Mutations in a minibinder designed against an antibiotic biosynthesis monooxygenase

The target was an antibiotic biosynthesis monooxygenase from Pseudomonadota.

Target sequence: MTELTNIAFIRALPGKSLELGRELCALVTPTREEEGCIGYEVHQSGDDPDIWFLYENWRSAEDMEAHFDTPHFAAFSERAEMLVEGELTLHRFMRYSDVKVIEARGCAA

Starting binder sequence: PAVARRLVAEAERQVEEKGAGSPRKRKRYERSLEMFRRSVKKFSKIEDEEEKNRLVERSFRFFSQLPSIM

Structure prediction before any mutation:
């Protein structure tokens, strides 16, 4: 299993940013209580208040998939339908800075 | 009503197509379908047909993305 970083950019519909922010923040505590959640943070853009950024760290891809099956994510999804403009922008990353560099170090020795 | 019926049918096909071979994935697509159906019912009260269709289409795009994000 490999730790997973997920980032999401979400744009609020005009006039809906504060409501979206409240719904996103309502996810934080129950999400952090999930066994597979290493970290979960909600950010509002300083340049455009309608843009929201989620920074998520999961123990594994399977644990992030489990997050999408939770009642709190389902509740958020139902409420967010009328708050979000357009498509969600989502990217997954594997943390690279602390991964063992066995090939590089072992080979160089 | 024709737009709503078409998009519901498409969401149903998504469950069969994308949920194949994985009970867990199938459940996620089924939940998205259920949420979309609720939205179609909610929007059925809108008199302006063009506005209703636009909202139904936006709702379809929103819910169809959720299961595919992992």
């Amino acid at each position: 299993m490999t730790e997973l970083t997920n980032i999401a950019f979400i744009r609020a519909l005009p006039g809906k940013s504060l409501e979206l922010g409240r719904e996103l923040c309502a996810l934080v505590t129950p999400t952090r209580e999930e066994e597979g959640c290493i970290g979960y943070e909600v950010h509002q853009s300083g340049d455009d208040p309608d843009i929201w950024f989620l920074y998520e760290n999961w123990r594994s891809a399977e644990d992030m998939e489990a997050h999408f099956d939770t009642p709190h994510f389902a509740a958020f999804s139902e409420r967010a339908e009328m708050l979000v403009e357009g498509e969600l922008t989502l990217h997954r990353f594997m943390r690279y800075s602390d991964v063992k560099v066995i090939e590089a170090r072992g080979c160089a020795a | 009503p024709a737009v709503a019926r078409r998009l519901v049918a498409e969401a149903e096909r998504q469950v069969e197509e994308k949920g194949a071979g994985s009970p867990r994935k199938r459940k996620r697509y089924e939940r998205s379908l259920e949420m979309f159906r609720r939205s179609v019912k909610k929007f059925s009260k809108i008199e302006d047909e063009e506005e209703k269709n636009r909202l139904v289409e936006r709702s379809f795009r929103f819910f169809s993305q959720l299961p595919s994000i992992m």

All structures and binding outcomes described here were predicted by computation, not measured.

The first candidate placed histidine in place of binder Arg38, which had no steady target contact, and proline in place of Ile69, which packed against target Phe68 and Leu90. The pair was predicted to impair binding and was dropped. The model could not place this binder with confidence, although proline may have cost both hydrophobic packing and helical structure.

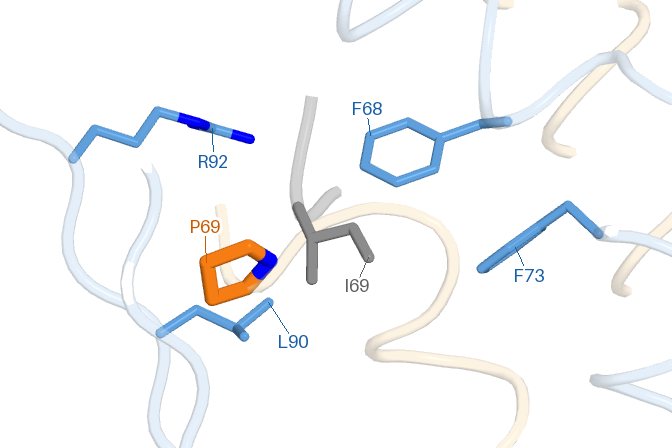
Proline in place of Ile69 near target Phe68 and Leu90, with the old side chain gray, the new one orange and target residues blue. Throughout, dashed lines are the polar contacts of just the one model drawn; the text follows the consensus of the predictions, so the two can differ.

The next candidate had alanine in place of binder Arg28, which paired with target Glu65 and touched Phe68 and Asp69, and tyrosine in place of Phe63, which lay against target Glu81. Predicted binding improved greatly, and this became the working design. Ala28 made no steady contact, while Tyr63 met target Ser77. Binder Arg24 and Lys27 gained salt bridges to target Glu65 and Asp69, respectively, and Arg31 reached target Phe68. The smaller residue may have made room for its neighbors, though neither mutation could take sole credit.

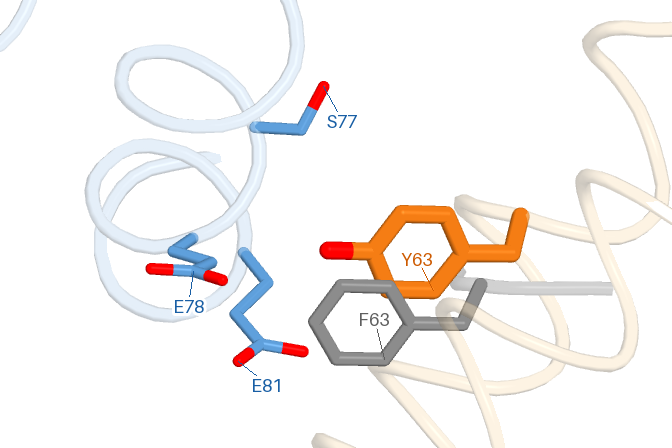
Tyrosine in place of Phe63, with target Ser77, Glu78 and Glu81.

Arginine in place of binder Met35, which touched target Ala74, came with serine in place of Gln65, which lay along target Glu87 and Leu88 and hydrogen-bonded to the backbone of Gly86 and Leu88. This candidate was more likely to bind, by the model, and both mutations were kept. Arg35 retained Ala74 and added a hydrogen bond to the target backbone at Phe68, while Ser65 preserved all but the Gly86 bond. Binder Arg61 gained target Glu87, and Tyr63 left Ser77. The new backbone anchor may have helped.

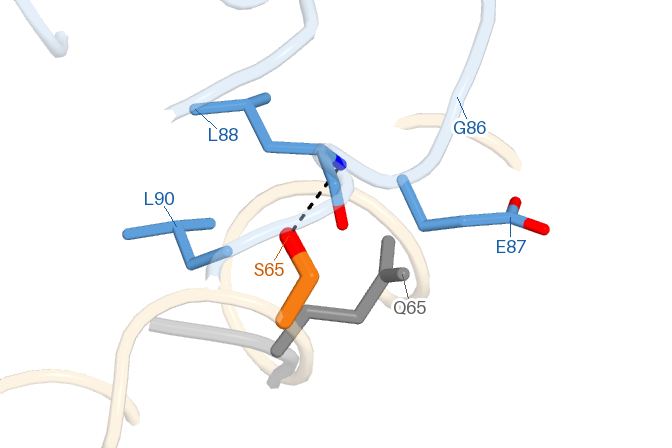
Serine in place of Gln65, with target Gly86, Glu87 and Leu88.

Glutamate was then tried in place of binder Ser32, which had no steady target contact. It was predicted to impair binding severely and was discarded. No reliable complex emerged, but a negative charge may have been unwelcome on a helix facing acidic target residues.

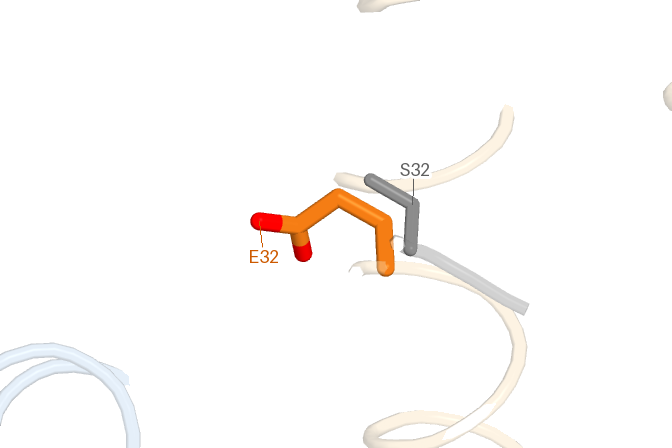
Glutamate in place of Ser32, overlaid on the earlier pose.

Another candidate had isoleucine in place of binder Pro67, which only grazed target Arg92. The model found it less likely to bind, so proline stayed. Ile67 held no steady contact. Although binder Ile69 gained target Leu88, Arg31 and Arg35 lost target Phe68 and Arg24 stopped packing on target Glu65, suggesting that proline helped set the binder's fit indirectly.

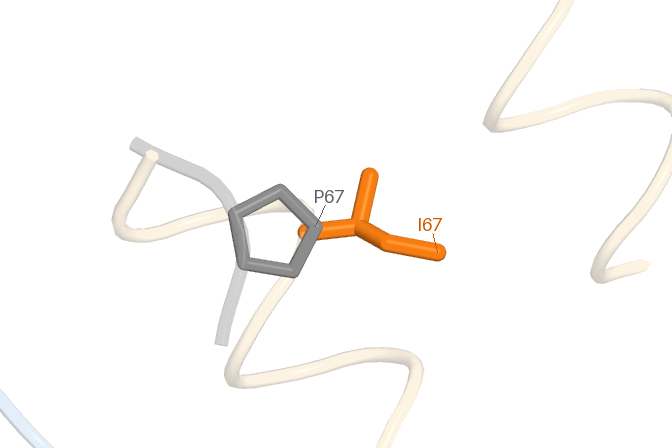
Isoleucine in place of Pro67, with the old binder overlaid on the new pose.

Arginine was restored in place of binder Ala28, which lay just within reach of target Glu65. The reversal was predicted to impair binding and was not retained. Arg28 formed a salt bridge with Glu65, but binder Arg31 lost its packing on target Phe68. An extra ion pair apparently did not make up for disturbing a neighbor.

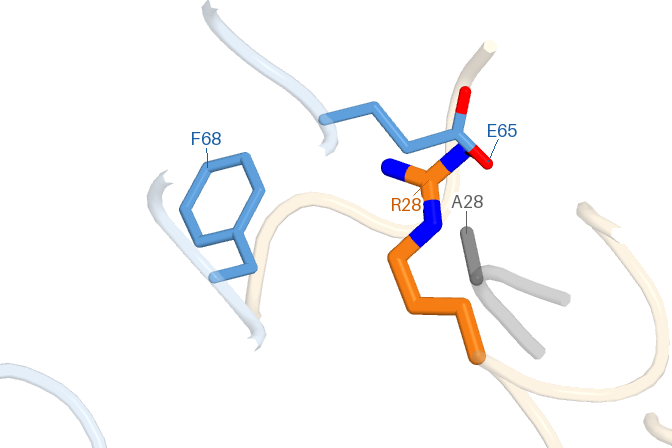
Arginine in place of Ala28, with target Glu65 and Phe68.

Leucine in place of binder Phe62, which nestled among target Ser77, Ala80, Glu81, Val84 and Leu88, was combined with lysine in place of Tyr63, which touched target Glu81. The candidate was far less likely to bind, by the model, and was set aside. Its placement was uncertain; removing two adjacent rings probably sacrificed much packing surface.

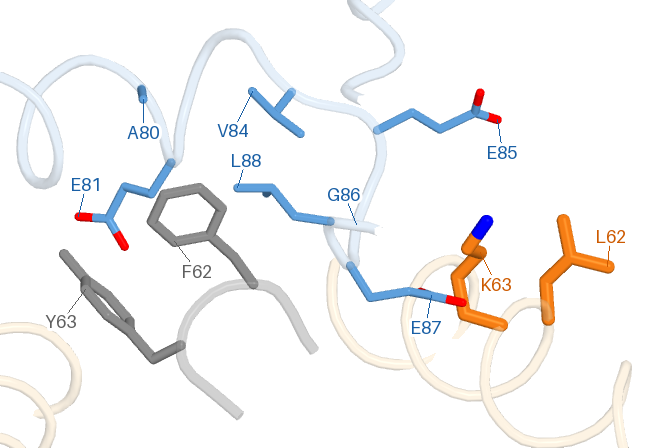
Leucine and lysine in place of Phe62 and Tyr63, overlaid on the earlier pose near target Glu81, Val84 and Leu88.

Next came tyrosine in place of binder Arg31, which formed salt bridges with target Glu65 and Asp69 and packed on Phe68. Predicted binding fell sharply, and arginine was kept. Tyr31 found no steady partner, and binder Arg35 lost target Ala74, although Tyr63 gained a hydrogen bond to target Glu81. In this setting, little seemed to replace the lost charge pairing.

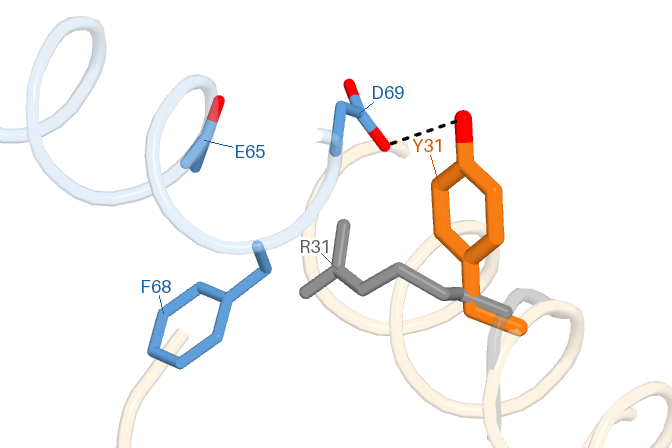
Tyrosine in place of Arg31, with target Glu65, Phe68 and Asp69.

Arginine in place of binder Lys52 altered a position with no steady target contact. It was predicted to improve binding and joined the working design. Arg52 also stayed clear of the target, but binder Phe43, Tyr63 and Ile69 gained packing on target Glu81, Ser77 and Met64, respectively. The contacts did not reveal how the mutation caused this.

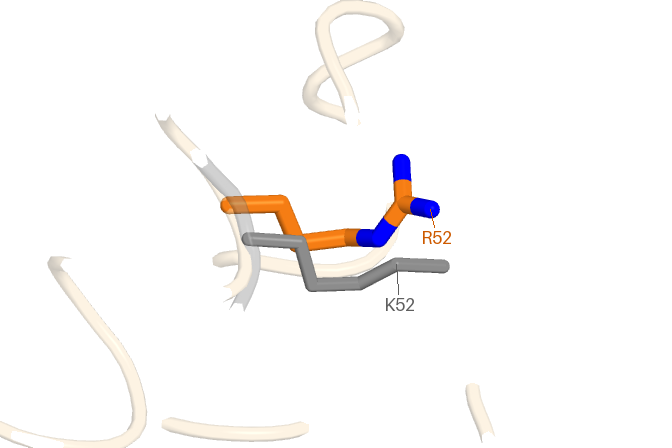
Arginine in place of Lys52.

The following candidate carried glutamine in place of binder Arg61, which lay against target Gly86 and formed a salt bridge with Glu87, and asparagine in place of Ser65, which packed on target Glu87 and Leu88 and bonded to the Leu88 backbone. It was much less likely to bind, by the model, and was dropped. Gln61 kept its packing without the salt bridge, Asn65 kept the backbone bond without the Leu88 packing, and binder Ile69 lost target His91. Both charge and close fit may have mattered along this loop.

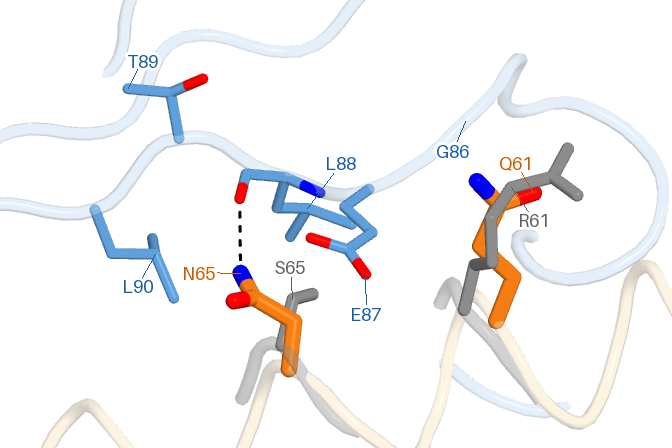
Glutamine and asparagine in place of Arg61 and Ser65, with target Gly86, Glu87 and Leu88.

Tyrosine in place of binder Arg31, then contacting target Phe68 and Asp69, was revisited with methionine in place of Arg35, which touched target Ala74 and bonded to the Phe68 backbone. Predicted binding was essentially unchanged, and the working design stood. Tyr31 now hydrogen-bonded to target Ser77 and the Ala74 backbone, while Met35 rested on target Glu78, amid other shifts in contacts. Removing Arg35 may have freed a site for tyrosine, offsetting the lost interactions.

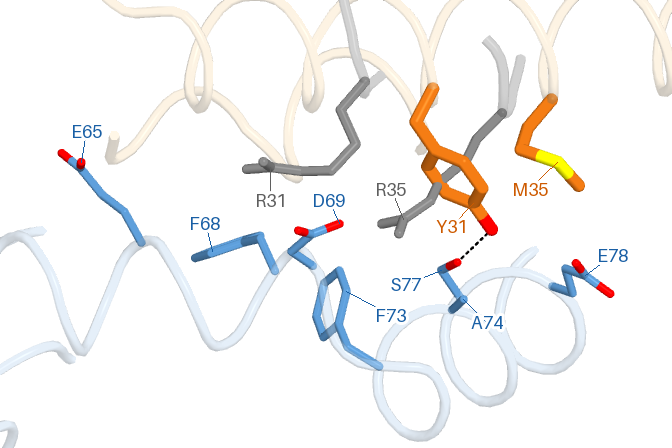
Tyrosine and methionine in place of Arg31 and Arg35, with target Asp69, Ala74, Ser77 and Glu78.

Isoleucine in place of binder Arg24, which paired with target Glu62, touched Glu65 and sat near the like-charged Arg92, accompanied serine in place of Arg35, the partner of target Phe68 and Ala74. Together they were predicted to impair binding and were not kept. Ile24 touched only Glu65, Ser35 had no steady contact, and packing by binder Tyr63, Ile69 and Met70 diminished. The shorter, neutral side chains probably gave up more than any relief from repulsion returned.

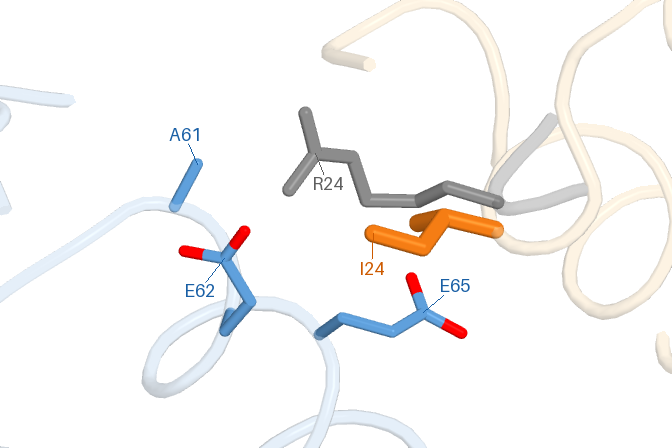
Isoleucine in place of Arg24, with target Ala61, Glu62 and Glu65.

Phenylalanine was put in place of binder Arg58, which touched target Leu13, and tyrosine in place of Arg61, the partner of target Gly86 and Glu87. The model judged binding far less likely, and both arginines remained. With no trustworthy pose, the loss of positive charge near acidic target residues was only a possible explanation.

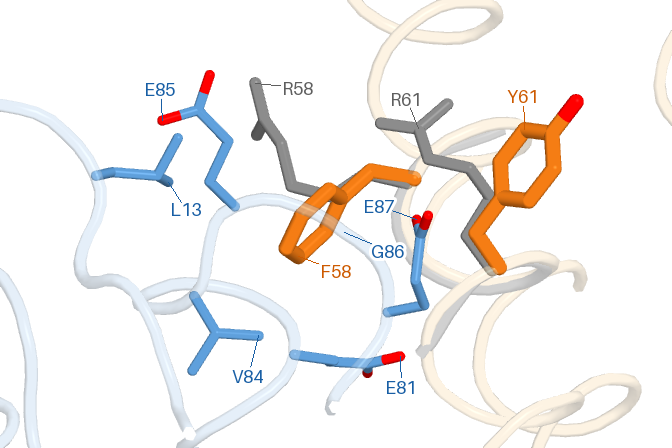
Phenylalanine and tyrosine in place of Arg58 and Arg61, overlaid on the earlier pose near target Leu13 and Glu87.

Leucine in place of binder Lys27 and tryptophan in place of Lys42 changed residues that formed salt bridges with target Asp69 and Glu81, respectively. A large drop in binding was predicted, and neither was adopted. The complex could not be modelled confidently, but neither hydrophobic side chain could have supplied the original ion pair.

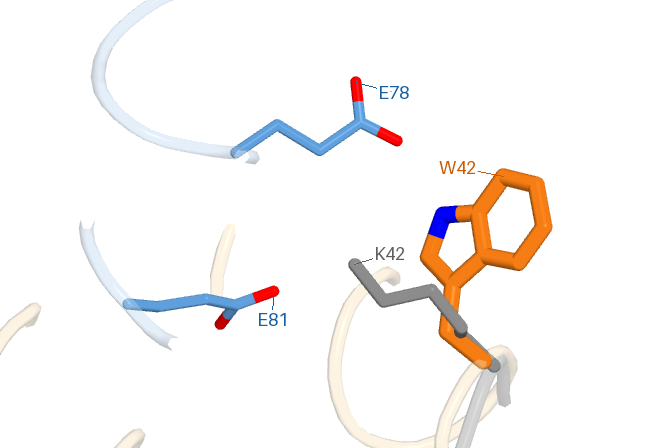
Tryptophan in place of Lys42, overlaid on the earlier pose near target Glu78 and Glu81.

Tyrosine in place of binder Arg61, which contacted target Gly86 and Glu87, was also tested alone. It was predicted to impair binding and was left out. Tyr61 packed on Glu87 but lost the salt bridge and Gly86. Every replacement tried here removed the positive charge, suggesting that packing alone was insufficient. The steeper decline of the earlier pair implicated Phe58 as well.

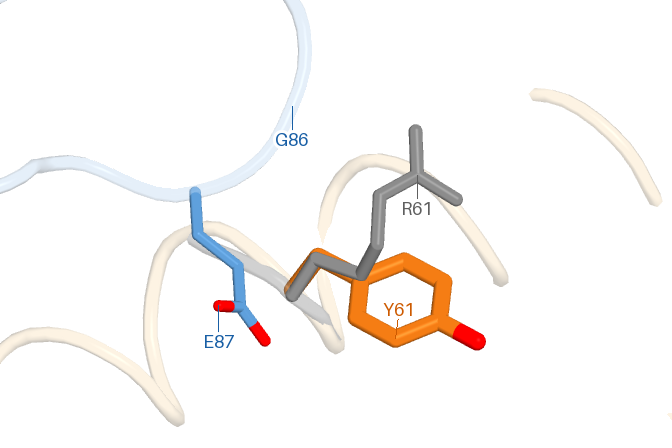
Tyrosine in place of Arg61, with target Gly86 and Glu87.

Tyrosine in place of binder Phe43, which packed on target Glu81 and Met82, was paired with alanine in place of Leu66, which packed on target Phe73. This candidate was far less likely to bind, by the model, and was dropped. Tyr43 hydrogen-bonded to Glu81 but left Met82, and Ala66 merely brushed target Leu90. Binder Leu55, Arg61 and Tyr63 also lost packing. The new hydrogen bond apparently could not offset the lost hydrophobic contact.

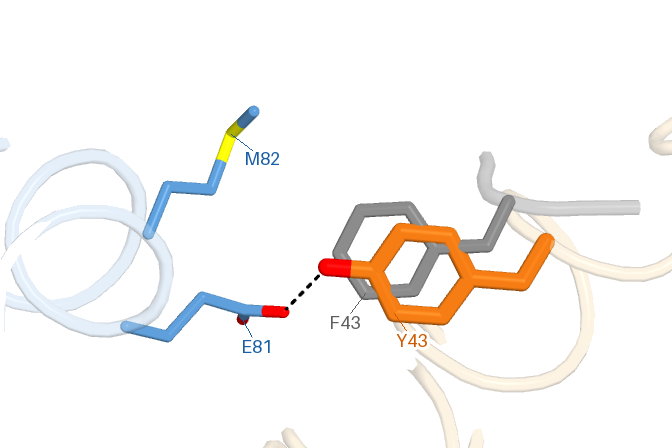
Tyrosine in place of Phe43, with target Glu81 and Met82.

The best design carried Ala28, Arg35, Arg52, Tyr63 and Ser65. It had a confidently modelled interface and was predicted to bind far better than the starting binder.

Final binder sequence: PAVARRLVAEAERQVEEKGAGSPRKRKAYERSLERFRRSVKKFSKIEDEEERNRLVERSFRFYSSLPSIM

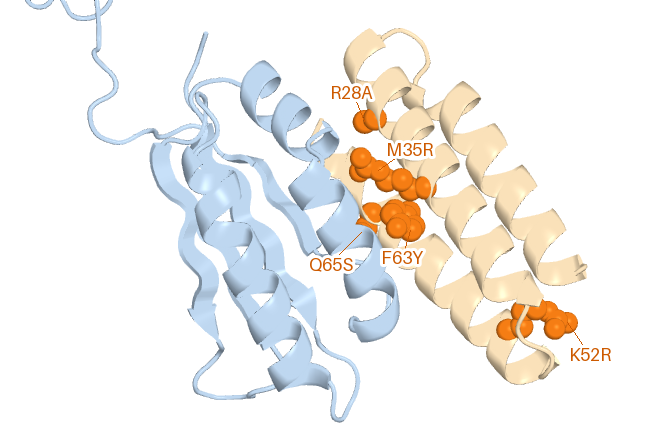
The final complex, with the target pale blue, the binder pale orange and side chains differing from the start as orange spheres.

Overall, the predictions favored hydrophobic packing flanked by positive charge. Binder Phe62 lay among target Ala80, Val84 and Leu88, with Tyr63 alongside on target Ser77 and Glu81. Binder Phe43 covered target Met82, Leu66 met target Phe73, and Ile69 met target Met64, Phe68 and Leu90. Basic residues at binder positions 24, 27, 31, 42 and 61 matched target Glu62, Asp69, Glu81 and Glu87, while Arg35 and Ser65 bonded to the target backbone. Many of these preferences rested on paired mutations and so remained tentative individually.

Away from direct contact, the model preferred alanine at binder position 28, arginine at 52 and proline at 67. It disfavored glutamate at 32, shrinking the hydrophobic side chains and neutralizing the salt-bridging residues, although tyrosine at 31 was tolerated alongside methionine at 35.